User: The target is an Actinomycetes protein described as calcium binding: MTSLSDAELDALVEQAIVDAYDEREQHAAFHALLEEHLIMPFQTSVLGVQVTVTKIDTSPGGEIVGICTRGKHRQAIGILSLPLPTPRPVGAEWIDAYRHWAC

The starting binder is a nanobody: QVQLQESGGGLVQPGGSLRLSCAASGFTSNTPALSWVRQAPGEGREWVSSILWRTGSIRYADSVKGRFTIARDNVKNTLYLLMDSLKSDDTAVYYCARFFKDSGKYRFSWGQGTQVTVSS

The two are predicted to dock like this:
Amino acid sequence: MTSLSDAELDALVEQAIVDAYDEREQHAAFHALLEEHLIMPFQTSVLGVQVTVTKIDTSPGGEIVGICTRGKHRQAIGILSLPLPTPRPVGAEWIDAYRHWAC
Amino acid sequence: QVQLQESGGGLVQPGGSLRLSCAASGFTSNTPALSWVRQAPGEGREWVSSILWRTGSIRYADSVKGRFTIARDNVKNTLYLLMDSLKSDDTAVYYCARFFKDSGKYRFSWGQGTQVTVSS
Repeated sequence: MTSLSDAELDALVEQAIVDAYDEREQHAAFHALLEEHLIMPFQTSVLGVQVTVTKIDTSPGGEIVGICTRGKHRQAIGILSLPLPTPRPVGAEWIDAYRHWAC
Repeated sequence: QVQLQESGGGLVQPGGSLRLSCAASGFTSNTPALSWVRQAPGEGREWVSSILWRTGSIRYADSVKGRFTIARDNVKNTLYLLMDSLKSDDTAVYYCARFFKDSGKYRFSWGQGTQVTVSS
């Protein structure tokens, strides 16, 4: 259970986007960091249904999404809208940084 | 409102040293970090070092760790990059960069750069 301060979140955002010139590049940087650092698969509960988050992807609108599966069903859910389990997956601080950057 | 002006570049031989300066003016309260980046001829921009304004915490790129030192003078609002053991691969235009939040968005701004050339 980690609650990052604004200064800590600013530091993660700086680290994520140091080489990114515009918003498109900055989104790509967060996508790469989440792919590299967010440990998957992990399980979580969405509206009472347990699903497995298997990978990170980008929606047609540029949103970073988690690919969620349950049996034969697949659904992309925005990573910022996805409930996280307790304990949080390793690398979840980069979701926090992405939220901080997007807000 | 924040203006950045780099100086201190020049021609040095391998193994030499330089100190770059960046005069920063404006508000520091909305500047989470200051950094040095560099751009070699025909290449993209490469991050070199950052210092976080509030904590003073420092990061370096692996390519310069142990050879470069970032420092700040809060009274003069000046950022420094002390470069030792310079190599030809360090040849680049060096920019001071300000990382800040403006209207809810993170932005970088850069000065005009100072040329560092390491040549025998």

Where does it sit?

Model: It covers an acidic helical stretch of the target, from Asp10 to Ile17, and the following loop with Val18, Asp19 and Tyr21. Its CDR3 also reaches target Glu23, His100 and Trp101. Numbering is sequential along each chain, not by an antibody scheme. All structures and effects here come from comparing computed models, not from measurement.

User: Would one expect S50Y to bind less well than the start?

Model: No, comparable binding is expected, so the start remains the incumbent. Binder Ser50, in CDR2, hydrogen bonds to target Glu14, whereas tyrosine rests against target Ala11 in a shifted pose. Binder Ser35 picks up a bond to Glu14, which may compensate, and binder Val37 and Arg45 take over Trp47's contacts with the target loop.

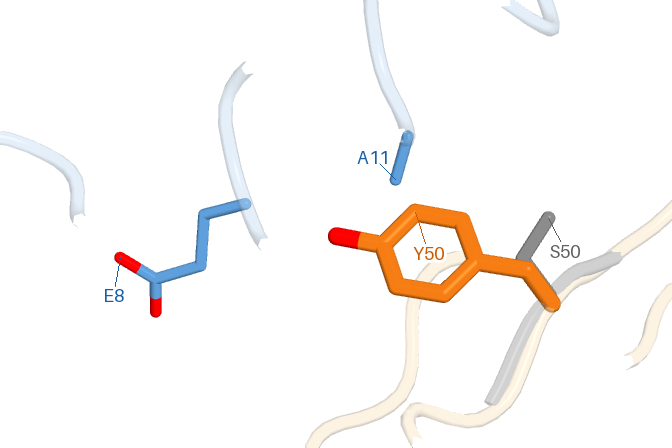
S50Y near target Glu8 and Ala11, with the old binder laid onto the new pose, the old side chain gray, the new one orange and target residues blue. Dashes in these pictures mark polar contacts in a single prediction; the text goes by what most predictions agree on, which may be fewer bonds.

User: Is F99R/Y106I predicted to be the better binder?

Model: No, it is predicted worse. In the incumbent's CDR3, Phe99 lies against target Glu14 and Ile17, while Tyr106 hydrogen bonds to target Asp10 and His100 and touches Val13 and Trp101. The variant cannot be placed reliably, and neither substitution can be blamed alone.

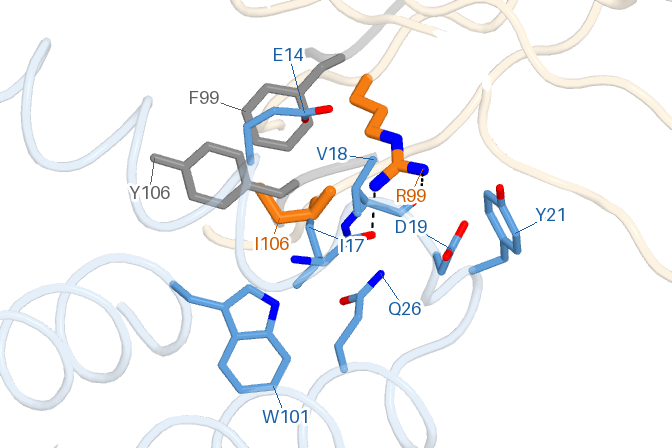
F99R/Y106I with target residues including Glu14, Ile17, Tyr21 and Trp101.

User: Does S50R bind more tightly or more loosely than the incumbent in the prediction?

Model: More loosely, as modelled. Arginine might seem a natural partner for target Glu14, but no dependable pose emerges to show what replaces the serine's hydrogen bond. Since tyrosine is tolerated, size alone is an unlikely explanation.

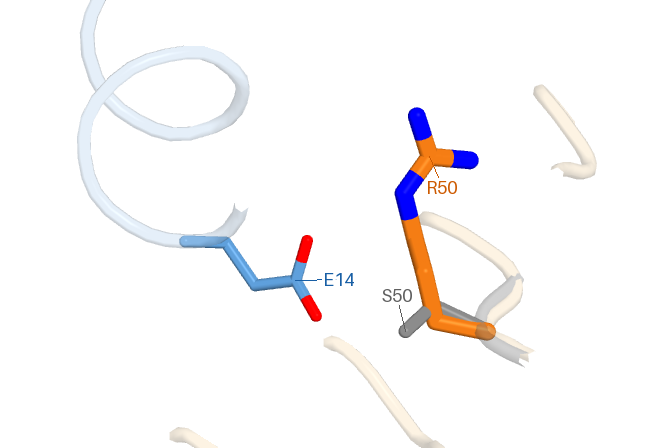
S50R laid onto the earlier pose, beside target Glu14.

User: Tighter or looser predicted binding after F99Y?

Model: Neither, really. Tyrosine keeps an aromatic ring against target Glu14 and Ile17, and its hydroxyl brings no evident benefit. Binder Tyr106 loses its contacts with target Asp10 and its packing against His100, at no apparent net cost.

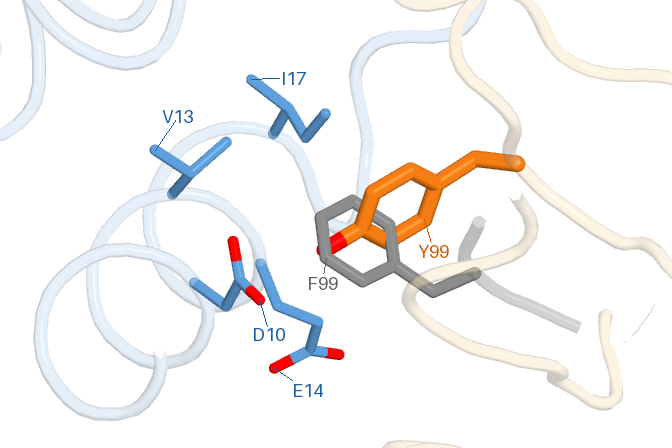
F99Y with target Asp10, Val13, Glu14 and Ile17.

User: Is F99N expected to bind less well than the incumbent?

Model: No, comparable binding is predicted. Asparagine hydrogen bonds to target Gln26 and the Ile17 backbone, and touches Ile17 and Tyr21. The binder shifts, bringing Ser50 and Leu52 to target Val18 while losing Trp47's loop contacts and Tyr106's bond to target His100. The new polar contacts may offset the missing ring.

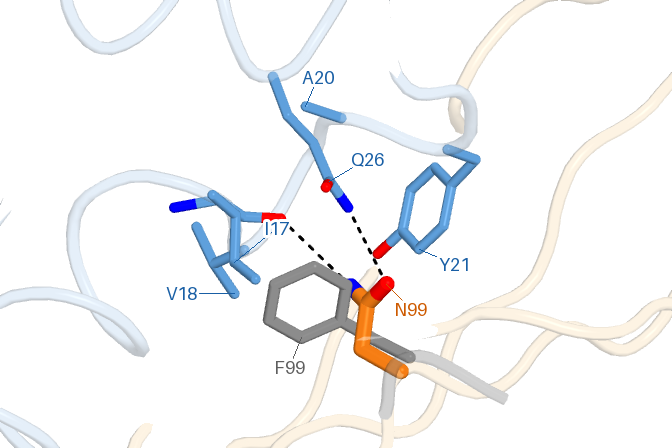
F99N with target Ile17, Tyr21 and Gln26, the old binder laid onto the new pose.

User: Is F99N/K105I predicted to beat the incumbent?

Model: No, it is predicted worse, and its pose is uncertain. Binder Lys105, in CDR3, forms a salt bridge with target Glu23, which isoleucine cannot do. Because F99N alone is comparable, losing the lysine probably does the damage, at least alongside Asn99.

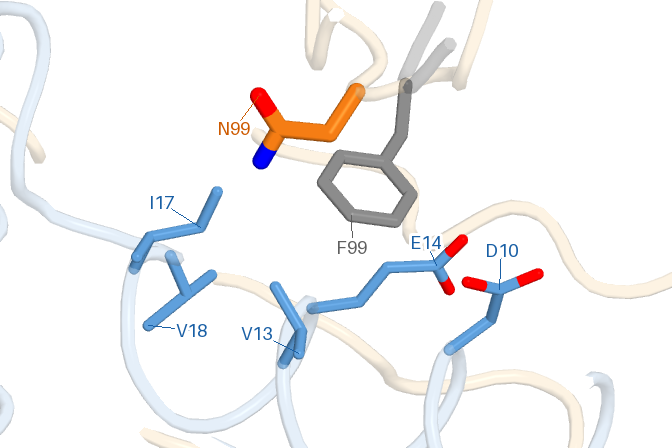
The F99N substitution with target Asp10, Val13, Glu14, Ile17 and Val18.

User: Is L52Q modelled to bind more tightly or more loosely?

Model: Far more tightly in the prediction, and it becomes the incumbent. In CDR2, Leu52 packs against target Ala11, while glutamine only grazes Ala7 and Ala11. Elsewhere, binder Ser35 gains a hydrogen bond to target Glu14, binder Val37 meets target Val18, and the backbone bond to target Asp19 passes from binder Trp47 to Arg45. The benefit may come from better seating of the wider interface.

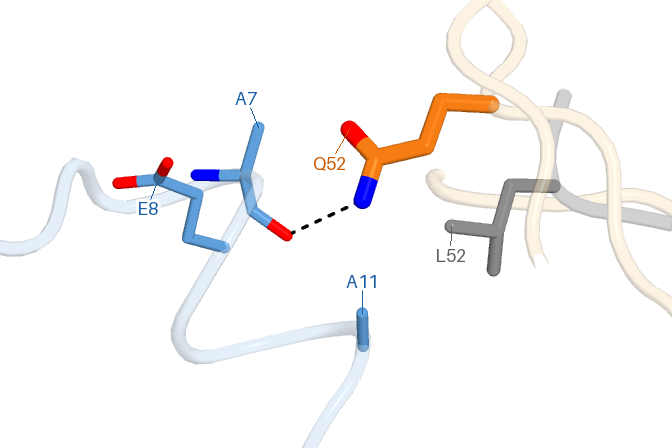
L52Q with target Ala7, Glu8 and Ala11.

User: Tighter or looser predicted binding after S50P?

Model: Far looser, by prediction. Proline has no hydroxyl to offer target Glu14 and may distort the backbone of CDR2, though without a trustworthy pose this remains inference.

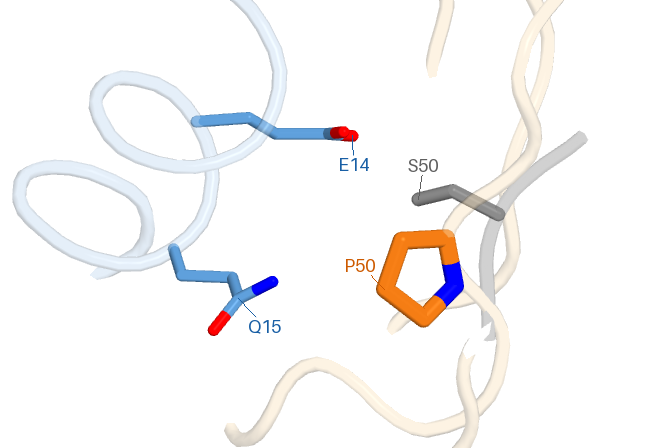
S50P laid onto the earlier pose, beside target Glu14 and Gln15.

User: Would one expect S35Y to bind less well than the incumbent?

Model: Yes, it is predicted to bind far less well. Like serine, tyrosine at this CDR1 position hydrogen bonds to target Glu14, and it adds packing against Glu14 and Tyr21. But the pose shifts: binder Phe108 and Trp110 meet target Tyr21, while binder Val37 loses target Val18 and binder Arg45 loses target Asp19. The large ring seems to lever the framework out of its seat on the loop.

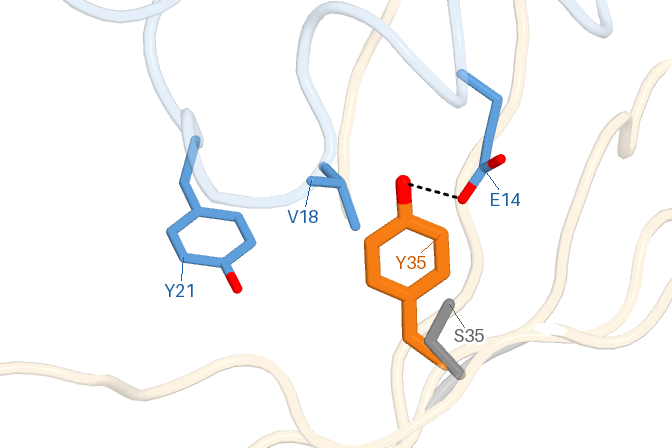
S35Y with target Glu14, Val18 and Tyr21, the old binder laid onto the new pose.

User: Is K105R predicted to be the better binder?

Model: No, it is predicted comparable, so lysine stays. Both side chains form the salt bridge with target Glu23, suggesting that positive charge matters more here than exact shape.

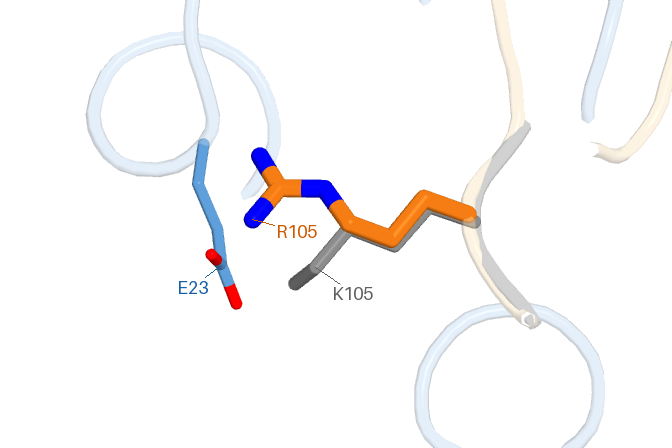
K105R beside target Glu23.

User: Is R54D/F99V expected to bind more tightly or more loosely?

Model: More loosely, as computed. Binder position 54, in CDR2, makes no lasting target contact with either side chain. The incumbent's Phe99 spans target Asp10, Val13, Glu14 and Ile17, but valine misses the hydrophobic Val13 and Ile17, and binder Ser50 loses its bond to Glu14. Reduced coverage is a plausible cause, although added negative charge facing an acidic target could also contribute.

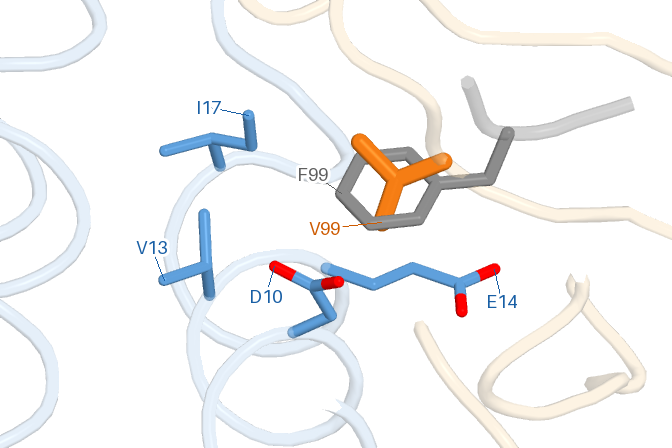
The F99V substitution with target Asp10, Val13, Glu14 and Ile17.

User: Tighter or looser modelled binding after S29D/F100Y?

Model: Tighter, by prediction, and both join L52Q in the incumbent. Neither position 29 in CDR1 nor 100 in CDR3 holds a stable target contact before or after, and binder Phe99 merely loses touch with target Asp10. The contacts do not explain the gain, and this round cannot separate the two substitutions.

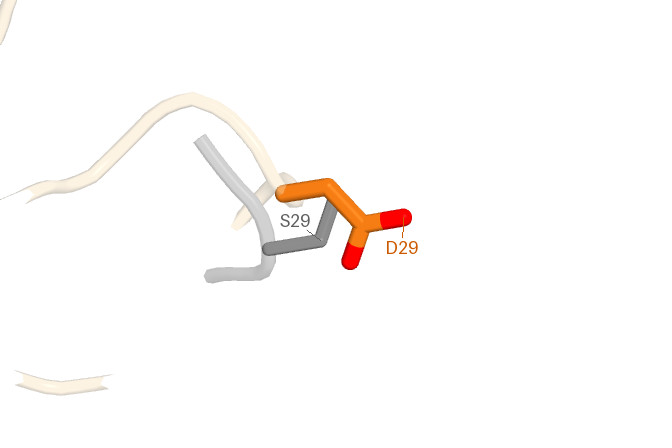
The S29D substitution, with no target residue close enough to draw.

User: Is F99I/F108L expected to bind less well than the incumbent?

Model: Yes, its predicted binding is far weaker. In CDR3, Leu108 keeps the phenylalanine's contacts with target Glu14, Ile17 and Val18, while Ile99 keeps target Val13 and Glu14 but loses Ile17. Binder Trp47 and Ser50 also let go of Glu14, as binder Gln52 gains target Ala7 and binder Arg59 trades Ala11 for Gln15. Two smaller aliphatic side chains may support the helix less well than two rings, but their separate shares are unknown.

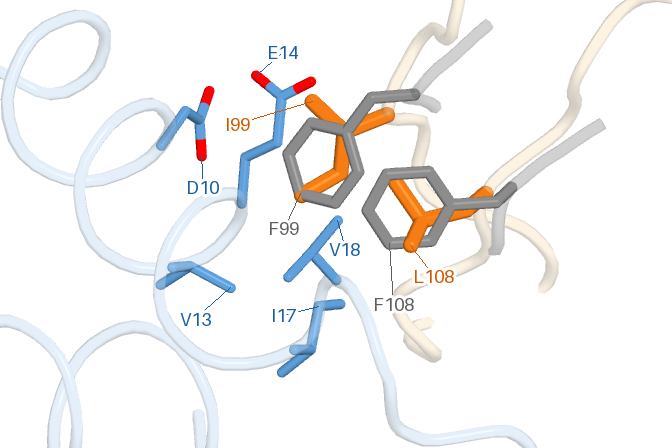
F99I/F108L with target Val13, Glu14, Ile17 and Val18.

User: Is P32I predicted to improve on the incumbent?

Model: Yes, it is predicted better and is carried forward. The incumbent's Pro32, in CDR1, only brushes target Asp10, whereas isoleucine packs against it. The larger side chain probably fills that space better, even though binder Tyr106 gives up its own packing there.

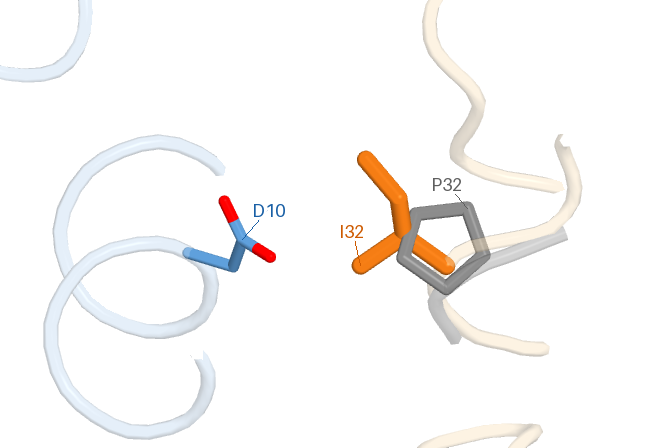
P32I beside target Asp10.

User: Is S35T/F99L expected to bind more tightly or more loosely?

Model: Looser binding is expected. Binder Thr35 preserves the hydrogen bond to target Glu14 and adds packing. Binder Leu99 keeps Glu14 but loses target Val13 and Ile17, and binder Arg45 slips off target Val18. Lost hydrophobic contact is again a likely cause, though threonine cannot be cleared.

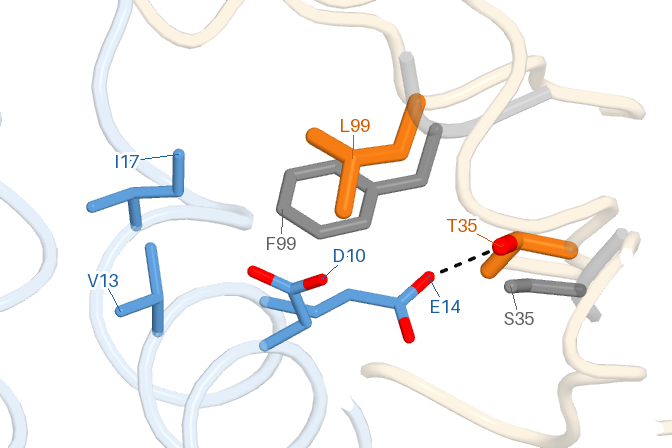
S35T/F99L with target Asp10, Val13, Glu14 and Ile17.

User: Tighter or looser predicted binding after Y106I?

Model: Far looser, as modelled. Isoleucine still touches target Val13 and Trp101, but loses the tyrosine's hydrogen bonds to Asp10 and His100, its packing against Ile17 and its backbone bond to Gln26. Binder Arg45 and Trp47 also lose target Val18. Hydrophobicity alone appears insufficient where tyrosine supplies both a broad ring and a polar tip.

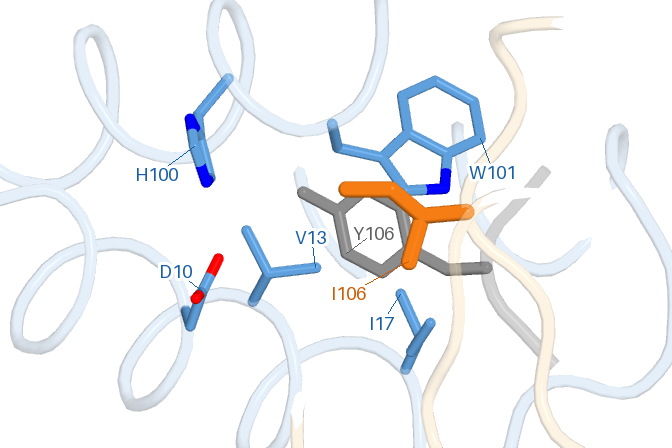
Y106I with target Asp10, Val13, Ile17, His100 and Trp101.

User: Which design ranks best overall?

Model: S29D/P32I/L52Q/F100Y, which has a confidently modelled interface and is predicted to bind far better than the start: QVQLQESGGGLVQPGGSLRLSCAASGFTDNTIALSWVRQAPGEGREWVSSIQWRTGSIRYADSVKGRFTIARDNVKNTLYLLMDSLKSDDTAVYYCARFYKDSGKYRFSWGQGTQVTVSS

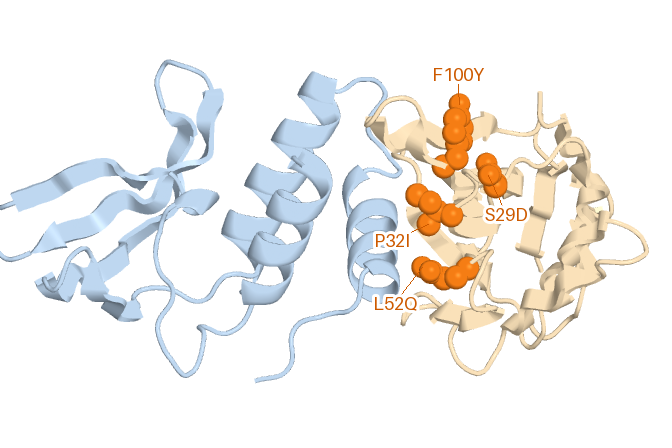
The whole final complex, with the target pale blue, the binder pale orange and side chains that differ from the start as orange spheres.

User: What does this target want from a binder?

Model: The predictions favor polar partners for its acidic residues and broad packing over its hydrophobic ones. On the binder, that means Ser35 and Ser50 bonding to target Glu14, lysine or arginine at 105 for target Glu23, and Tyr106 linking target Asp10 and His100. Binder Phe99 and Phe108 together cover target Val13, Ile17 and Val18, while framework Val37, Arg45 and Trp47 hold the target loop.

They also favor binder Ile32 against target Asp10, and binder Gln52, which in the best design bonds to the backbone of target Ala7. Binder Asp29 and Tyr100 help when introduced together, for unclear reasons.

They disfavor tyrosine at 35, proline or arginine at 50, and isoleucine at 106 and probably 105. Position 99 accepts tyrosine or, with a shifted pose, asparagine. Variants with valine, isoleucine, leucine or arginine there all rank lower, though each carries a second substitution.